Shaping a minibinder against a DUF3019 protein

The target is a DUF3019 domain-containing protein from Alteromonadaceae, and the sequence used here may be just one domain of it. The binder is a helical miniprotein of 68 residues. Every structure and binding effect described here comes from computation, with nothing measured.

Target sequence: MFKINLASALFVVCLASTPSSIAQPLEHTMQATPARCVALHQGQTCYQLVDISWQLNSIGSYCLFISSSTEALTCWQQNSQQQGVYKYDVQSAEDVVFSIKDMKSLQTVMQLRFEIAWVYNQSQQRRSTWRLF

Starting binder: SRQAEIERLARVLQQNQDALRAVEERMQELREEGPEEHAEELRALERFRQFLLGNIRELNETIAALRQ

Predicted complex (target, then binder):
């Protein structure tokens, strides 16, 4: 169990994956900045203020959701290609999924997994516990 | 090995210290803009700041113990 190897950079944000900056017509994008939260122990609640940002290139009614709740975080009407951002205070011991849903069709149009990583592994008592890394 | 773990934890410690500095700078910016207008963001940043401080404290203790 060595999520910690992913961690680091926490503050670097980034962009776990760069969205394509090449002009791609009709491409939707969604990102979290930072891309993950790092706790020391598996199972510990991790706290991170995150900017969830997106670009949608279609018209419609949309809402943003997080997997820990059935209520939308925010909703909007969109009449052309448009960007948005939402600040969310993540407080979680488990990965959470952010998703944008088209409210007319009820289909999810984008989603993004926000990872909780941890530094120590569960088997520290076996050794020195480093890991992976 | 123990030395490799110390080096790994030192890198994580540095990352937490860098994040703490960035959080404190952002909080100062928001206070200068208007603490009441930004109250919710300031509260979220304070929760994150306390989390980072706890991590830093524990990492320092663990690294010190590994060095003995």
């Amino acid at each position: 169990m060595f999520k910690i190897n992913l961690a680091s950079a926490l503050f670097v944000v980034c962009l776990a994956s760069t969205p394509s900056s090449i002009a791609q017509p009709l491409e939707h994008t969604m990102q979290a900045t930072p891309a993950r939260c790092v706790a020391l122990h598996q199972g510990q609640t991790c706290y991170q203020l995150v900017d969830i940002s997106w670009q949608l290139n279609s018209i419609g009614s949309y809402c943003l959701f997080i997997s820990s709740s059935t209520e939308a975080l925010t909703c909007w009407q969109q009449n052309s290609q448009q960007q948005g951002v939402y600040k969310y205070d993540v407080q979680s011991a488990e990965d959470v999924v952010f998703s944008i849903k088209d409210m007319k069709s009820l289909q999810t149009v984008m989603q993004l997994r926000f990872e909780i990583a941890w530094v120590y592994n569960q088997s520290q008592q076996r050794r020195s516990t480093w890991r992976l890394f | 090995s123990r030395q490799a773990e110390i080096e790994r934890l030192a890198r994580v410690l540095q990352q937490n210290q860098d994040a703490l500095r960035a959080v404190e700078e952002r909080m100062q910016e928001l206070r200068e803009e208007g603490p009441e207008e930004h109250a919710e963001e300031l509260r979220a940043l304070e929760r994150f700041r306390q989390f980072l401080l706890g991590n830093i404290r524990e990492l320092n203790e663990t690294i010190a113990a590994l060095r003995q």

The site combines strands and loops. The target's strands supply Ala39, Tyr47, Gln48, Leu49, Lys87 and Asp89, while its loops supply Leu40, His41, Val119 and Tyr120. The binder's first helix lies by Val119 and Tyr120, and its second runs across the strands toward Leu40. Each candidate makes one replacement in the current lead and is compared with it.

The first candidate changes the binder's arginine 8 to methionine. This first-helix arginine hydrogen-bonds to the backbone of the target's Val119. Predicted binding is improved, and Met8 is carried forward. It packs against Val119, and a nonpolar contact seems to suit this spot, even though the binder's Thr62 loses a hydrogen bond to the target's Tyr120.

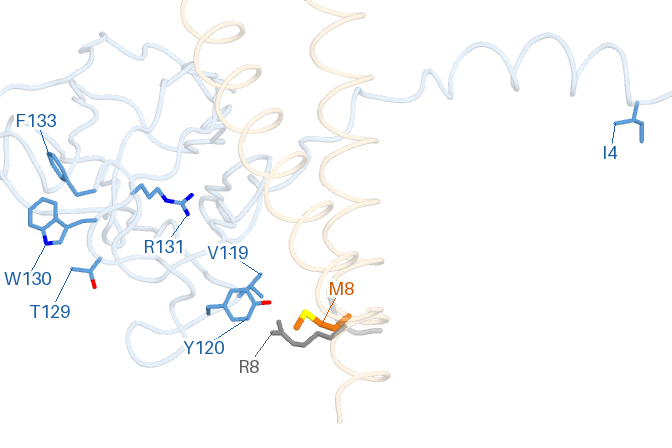
Arginine 8 to methionine near the target's Val119 and Tyr120, with the old side chain gray, the new one orange and target residues blue. Dashes in these pictures mark polar contacts in a single prediction; some don't hold up in repeat predictions, and the text doesn't count them.

Next comes glutamine 15 to alanine, at a first-helix position with no steady target contact. The calculation strongly disfavors it. Alanine makes no steady contact either, and Met8 gains one with the target's Trp130, so the contacts leave the drop unexplained.

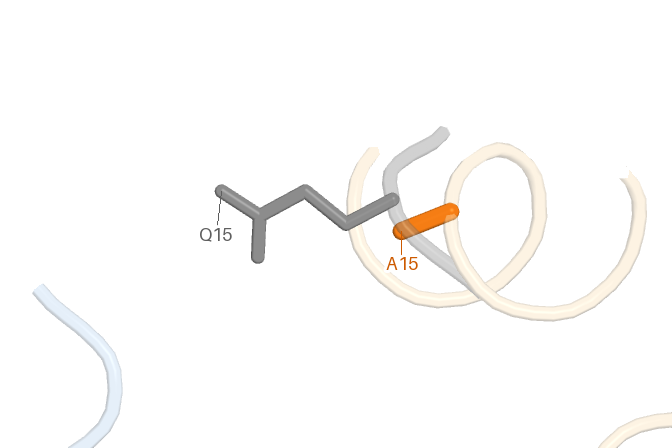
Glutamine 15 to alanine, with no target residue near enough to draw.

In the second helix, threonine 62 to lysine replaces a residue that only grazes the target's Tyr120 and Arg126. It scores far below the current lead, and the binder can no longer be placed reliably. A long, positive side chain may be unwelcome near Arg126.

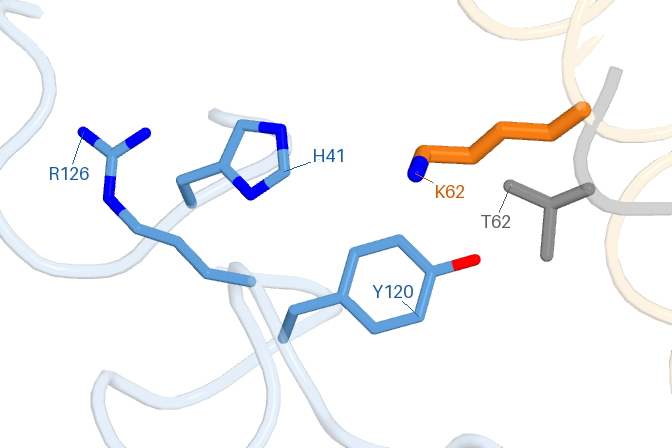
Threonine 62 to lysine, with the target's His41, Tyr120 and Arg126.

Histidine 38 to asparagine alters a second-helix residue that has no lasting contact with the target. Predicted binding is reduced. Asparagine also stays clear of the target, so the interface offers no explanation.

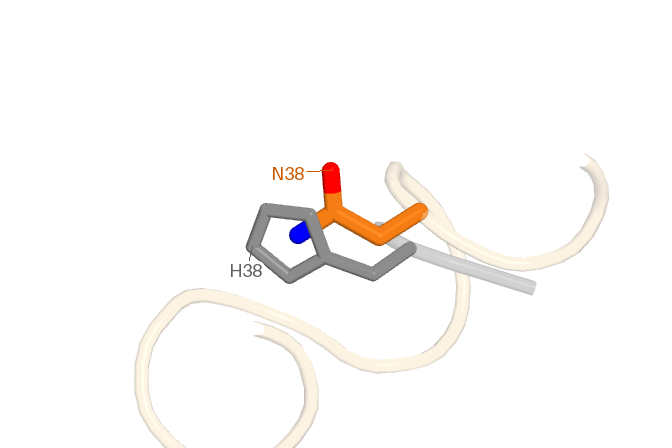
Histidine 38 to asparagine, with no target residue in drawing range.

Arginine 47 to leucine acts on the second helix's salt bridge with the target's Asp89. The replacement is expected to hurt badly, and no dependable binding arrangement emerges. Leucine cannot pair with a carboxylate, which probably costs the binder an anchor.

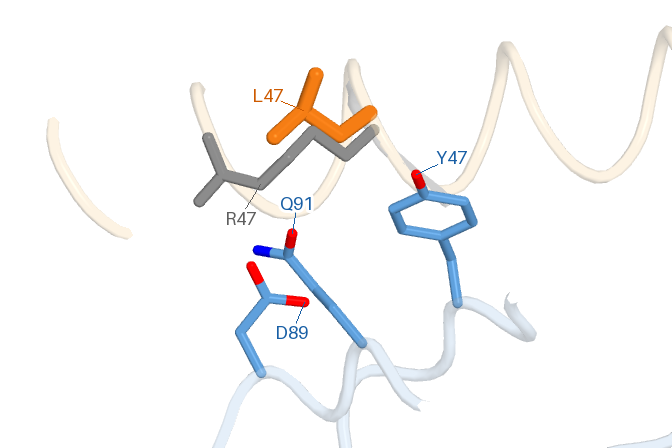
Arginine 47 to leucine, overlaid on the earlier pose beside the target's Tyr47, Asp89 and Gln91.

Further along that helix, leucine 59 to methionine changes a residue resting against the target's Leu40. The candidate scores far lower, with its position on the target uncertain. Both side chains are hydrophobic, so leucine's compact, branched shape may be what matters.

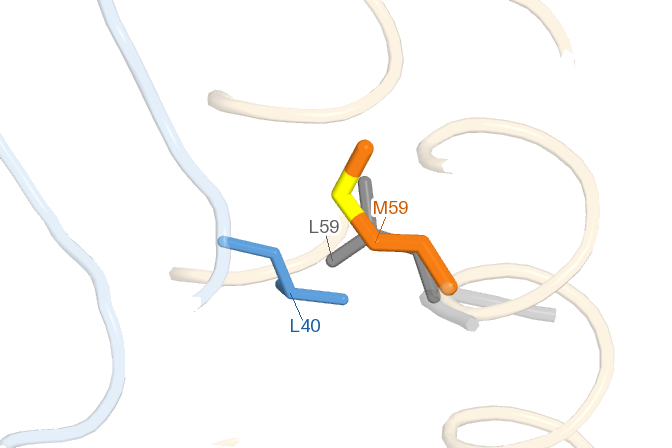
Leucine 59 to methionine next to the target's Leu40.

Alanine 44 to asparagine concerns a second-helix residue tucked against the target's Leu49 and Asp89. Predicted binding falls sharply, and the model finds no convincing fit. There may be room here for little more than a methyl group.

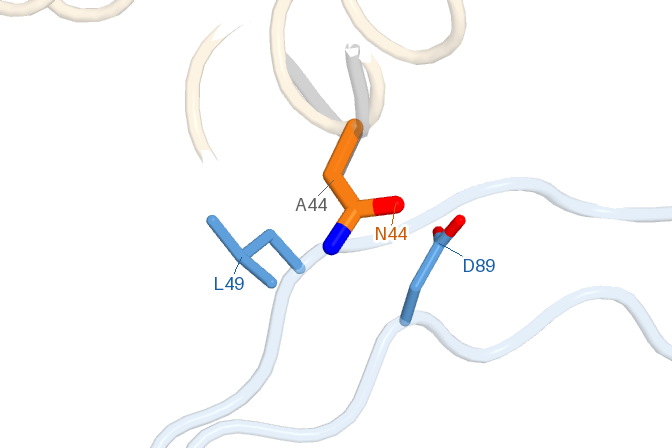
Alanine 44 to asparagine, laid onto the earlier pose with the target's Leu49 and Asp89.

Back in the first helix, leucine 9 to methionine replaces a residue packed against the target's Tyr120. This is heavily disfavored by the calculation, which leaves the docking in doubt. The more flexible methionine may sit less snugly against the ring.

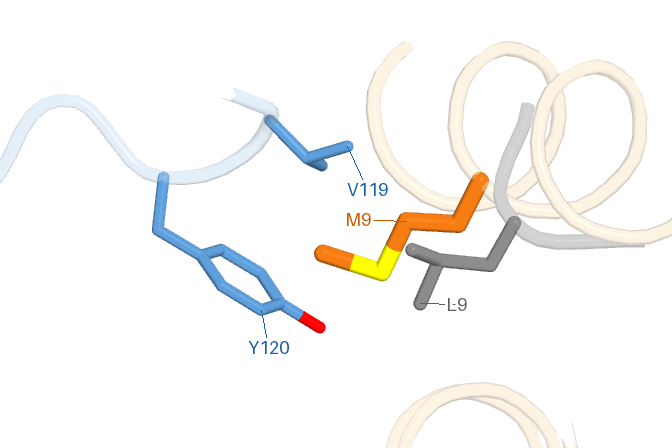
Leucine 9 to methionine by the target's Val119 and Tyr120.

Alanine 44 to lysine returns to the methyl group beside the target's Leu49 and Asp89. It scores well below the current lead and yields no trustworthy complex. Lysine could in principle pair with Asp89, but as with asparagine, the extra size is the likely obstacle.

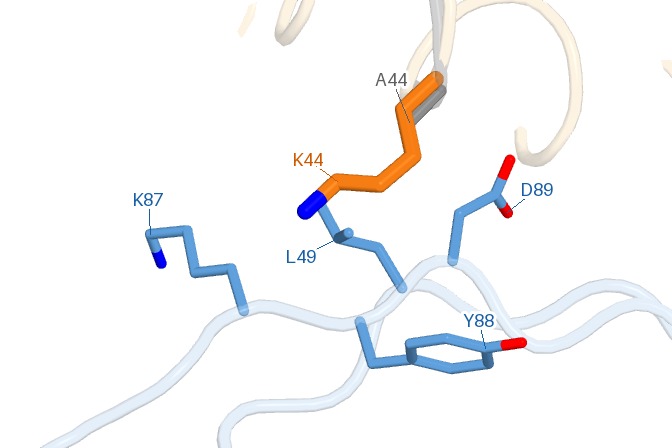
Alanine 44 to lysine, overlaid on the earlier pose near the target's Leu49, Lys87 and Asp89.

Arginine 47 to aspartate reverses the charge of the residue paired with the target's Asp89. Predicted binding is greatly reduced, and the binder's placement becomes unreliable. The salt bridge can no longer form, and the two carboxylates would be expected to repel.

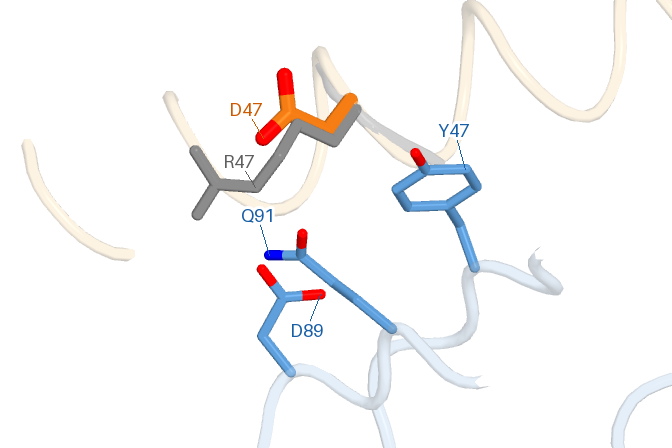
Arginine 47 to aspartate, set on the earlier pose with the target's Tyr47, Asp89 and Gln91.

Phenylalanine 48 to arginine swaps out a second-helix ring that lies against the target's Tyr47 and Gln48. The calculation strongly favors it, and the design with Met8 and Arg48 becomes the current lead. Arginine keeps that packing and adds hydrogen bonds to Gln48 and the backbone of Tyr47. Elsewhere, the binder's Gln15 now touches the target's Phe133, and its Asn55 hydrogen-bonds to the target's Gln44. This stretch of strand appears to suit a long side chain that can both lie along it and satisfy its polar groups.

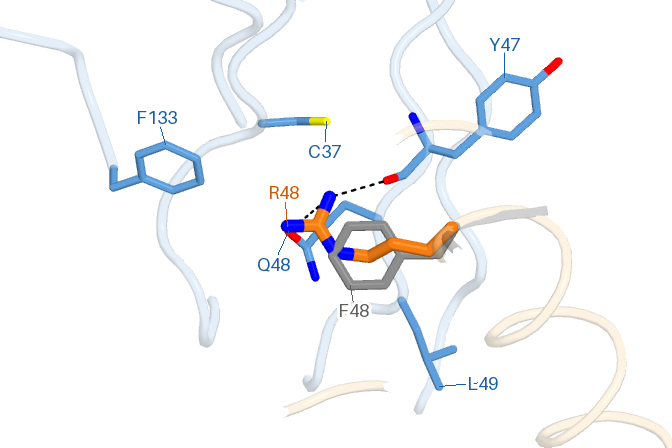
Phenylalanine 48 to arginine beside the target's Tyr47, Gln48 and Leu49.

Glutamate 58 to lysine changes a second-helix residue that packs against the target's Leu40 and His41 and hydrogen-bonds to the histidine. It is expected to hurt binding. Lysine keeps only the Leu40 contact, and Gln15 loses touch with the target's Phe133. Giving up the His41 interaction is the likely cost.

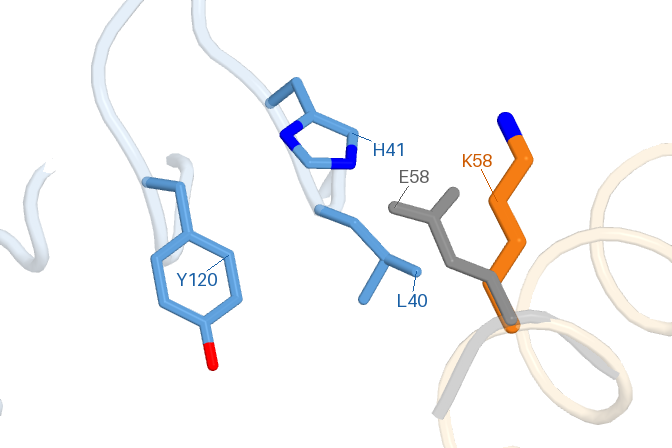
Glutamate 58 to lysine, with the target's Leu40, His41 and Tyr120.

Phenylalanine 51 to tyrosine adds a hydroxyl to a second-helix ring nestled among the target's Ala39, Gln44, Cys46 and Tyr47. The candidate scores far below the current lead. Tyrosine hydrogen-bonds to the target's Val38 backbone but leaves Ala39 and Gln44, while Arg48 stops packing against Tyr47. Accommodating the hydroxyl seems to cost more in fit than the new bond returns.

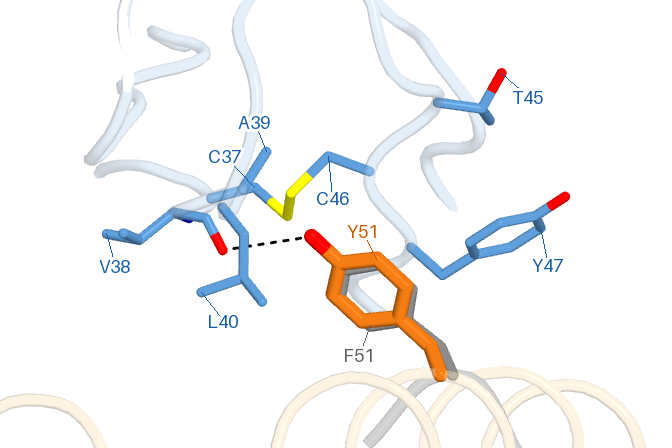
Phenylalanine 51 to tyrosine among the target's Val38, Ala39, Cys46 and Tyr47.

Arginine 47 to tyrosine replaces a side chain that now rests on the target's Tyr47 as well as pairing with Asp89. Predicted binding drops steeply, with no well-defined complex. Leucine, aspartate and tyrosine all lack the positive charge, which points to the salt bridge as the important feature.

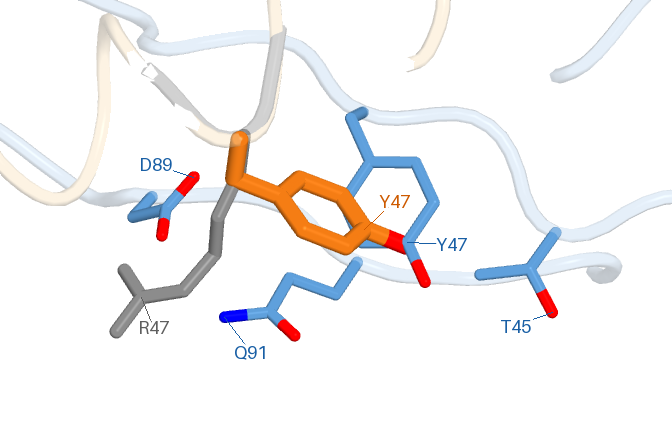
Arginine 47 to tyrosine, superimposed on the earlier pose near the target's Tyr47, Asp89 and Gln91.

Glutamate 41 to threonine shortens a second-helix residue lying against the target's Leu49 and Lys87. Predicted binding is essentially unchanged, and the current lead keeps its glutamate. Threonine only brushes those residues, suggesting that these contacts contribute little.

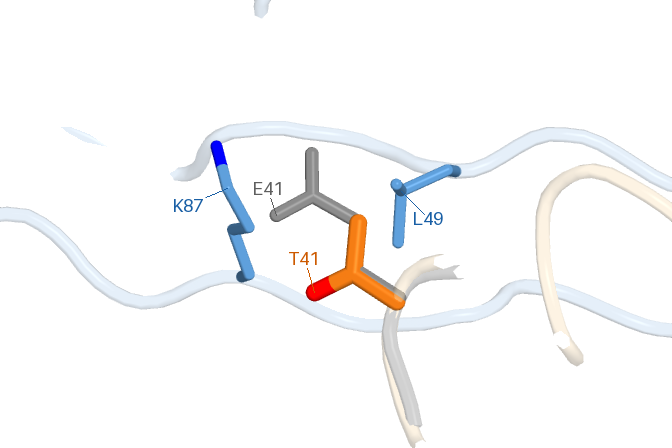
Glutamate 41 to threonine by the target's Leu49 and Lys87.

Arginine 48 to histidine changes the residue that packs against and hydrogen-bonds to the target's Tyr47 and Gln48. The calculation disfavors it by a wide margin. The binder shifts, and histidine touches Tyr47, Gln48, Leu49 and Asp89, hydrogen-bonding to Asp89 instead. The binder's Arg26 meets Leu49, but Gln15 and Glu41 lose their packing. Like phenylalanine, histidine lacks arginine's bonds to Tyr47 and Gln48, probably because it cannot match that reach and geometry.

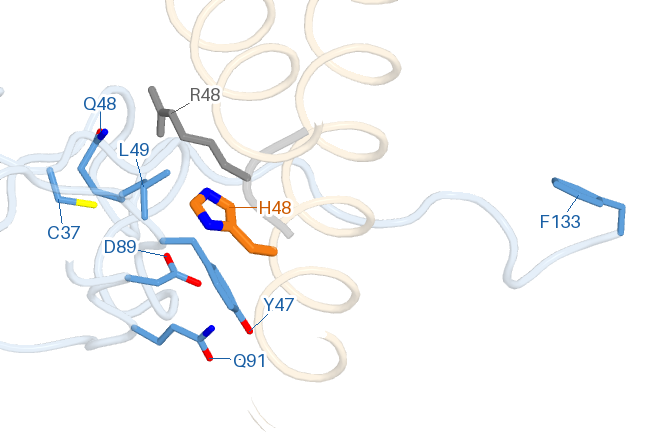
Arginine 48 to histidine, with the target's Tyr47, Gln48, Leu49 and Asp89.

Leucine 59 to phenylalanine revisits the contact with the target's Leu40. It is expected to hurt severely, and the binder has no credible placement. Together with the methionine result, this suggests a space shaped for leucine, where hydrophobicity alone is not enough.

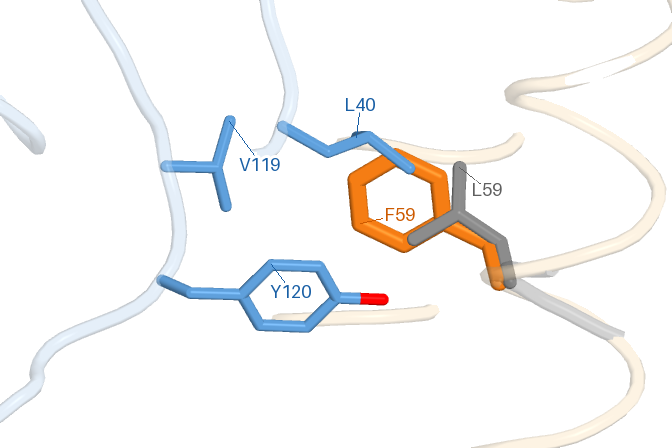
Leucine 59 to phenylalanine, overlaid on the earlier pose with the target's Leu40, Val119 and Tyr120.

The best design overall carries two replacements, arginine 8 to methionine and phenylalanine 48 to arginine. Its predicted binding is far better than that of the starting binder, and its interface is modelled with confidence.

Final binder: SRQAEIEMLARVLQQNQDALRAVEERMQELREEGPEEHAEELRALERRRQFLLGNIRELNETIAALRQ

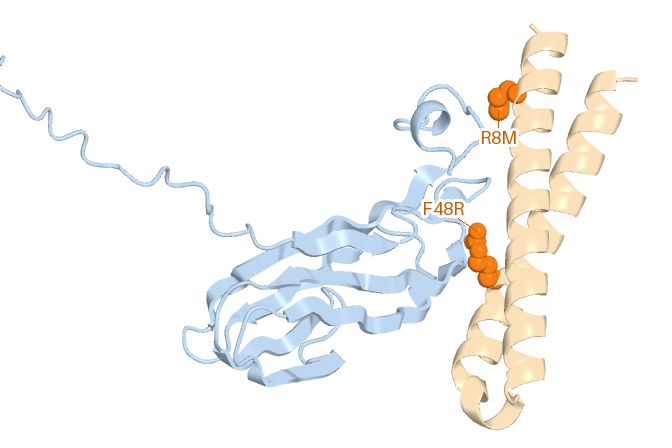
The final complex, with the target pale blue, the binder pale orange and the changed side chains as orange spheres.

Along the target's strands, the predictions favor a binder with Arg47 paired to Asp89, Arg48 hydrogen-bonded to Gln48 and the Tyr47 backbone, a small Ala44 against Leu49, and an unsubstituted Phe51 ring by Ala39 and Cys46. At the target's loops, they favor Met8 on Val119, Leu9 on Tyr120, Leu59 on Leu40 and Glu58 bonded to His41. The binder's position 41 tolerates threonine, whereas Gln15 and His38 are worth keeping for reasons the contacts do not settle.

The calculations argue against removing the positive charge at binder position 47, enlarging position 44, placing phenylalanine or histidine at 48, adding a hydroxyl at 51, or putting lysine at 58 or 62. Even conservative hydrophobic replacements of Leu9 and Leu59 are disfavored, so this target appears to want closely matched shapes alongside well-placed polar bonds.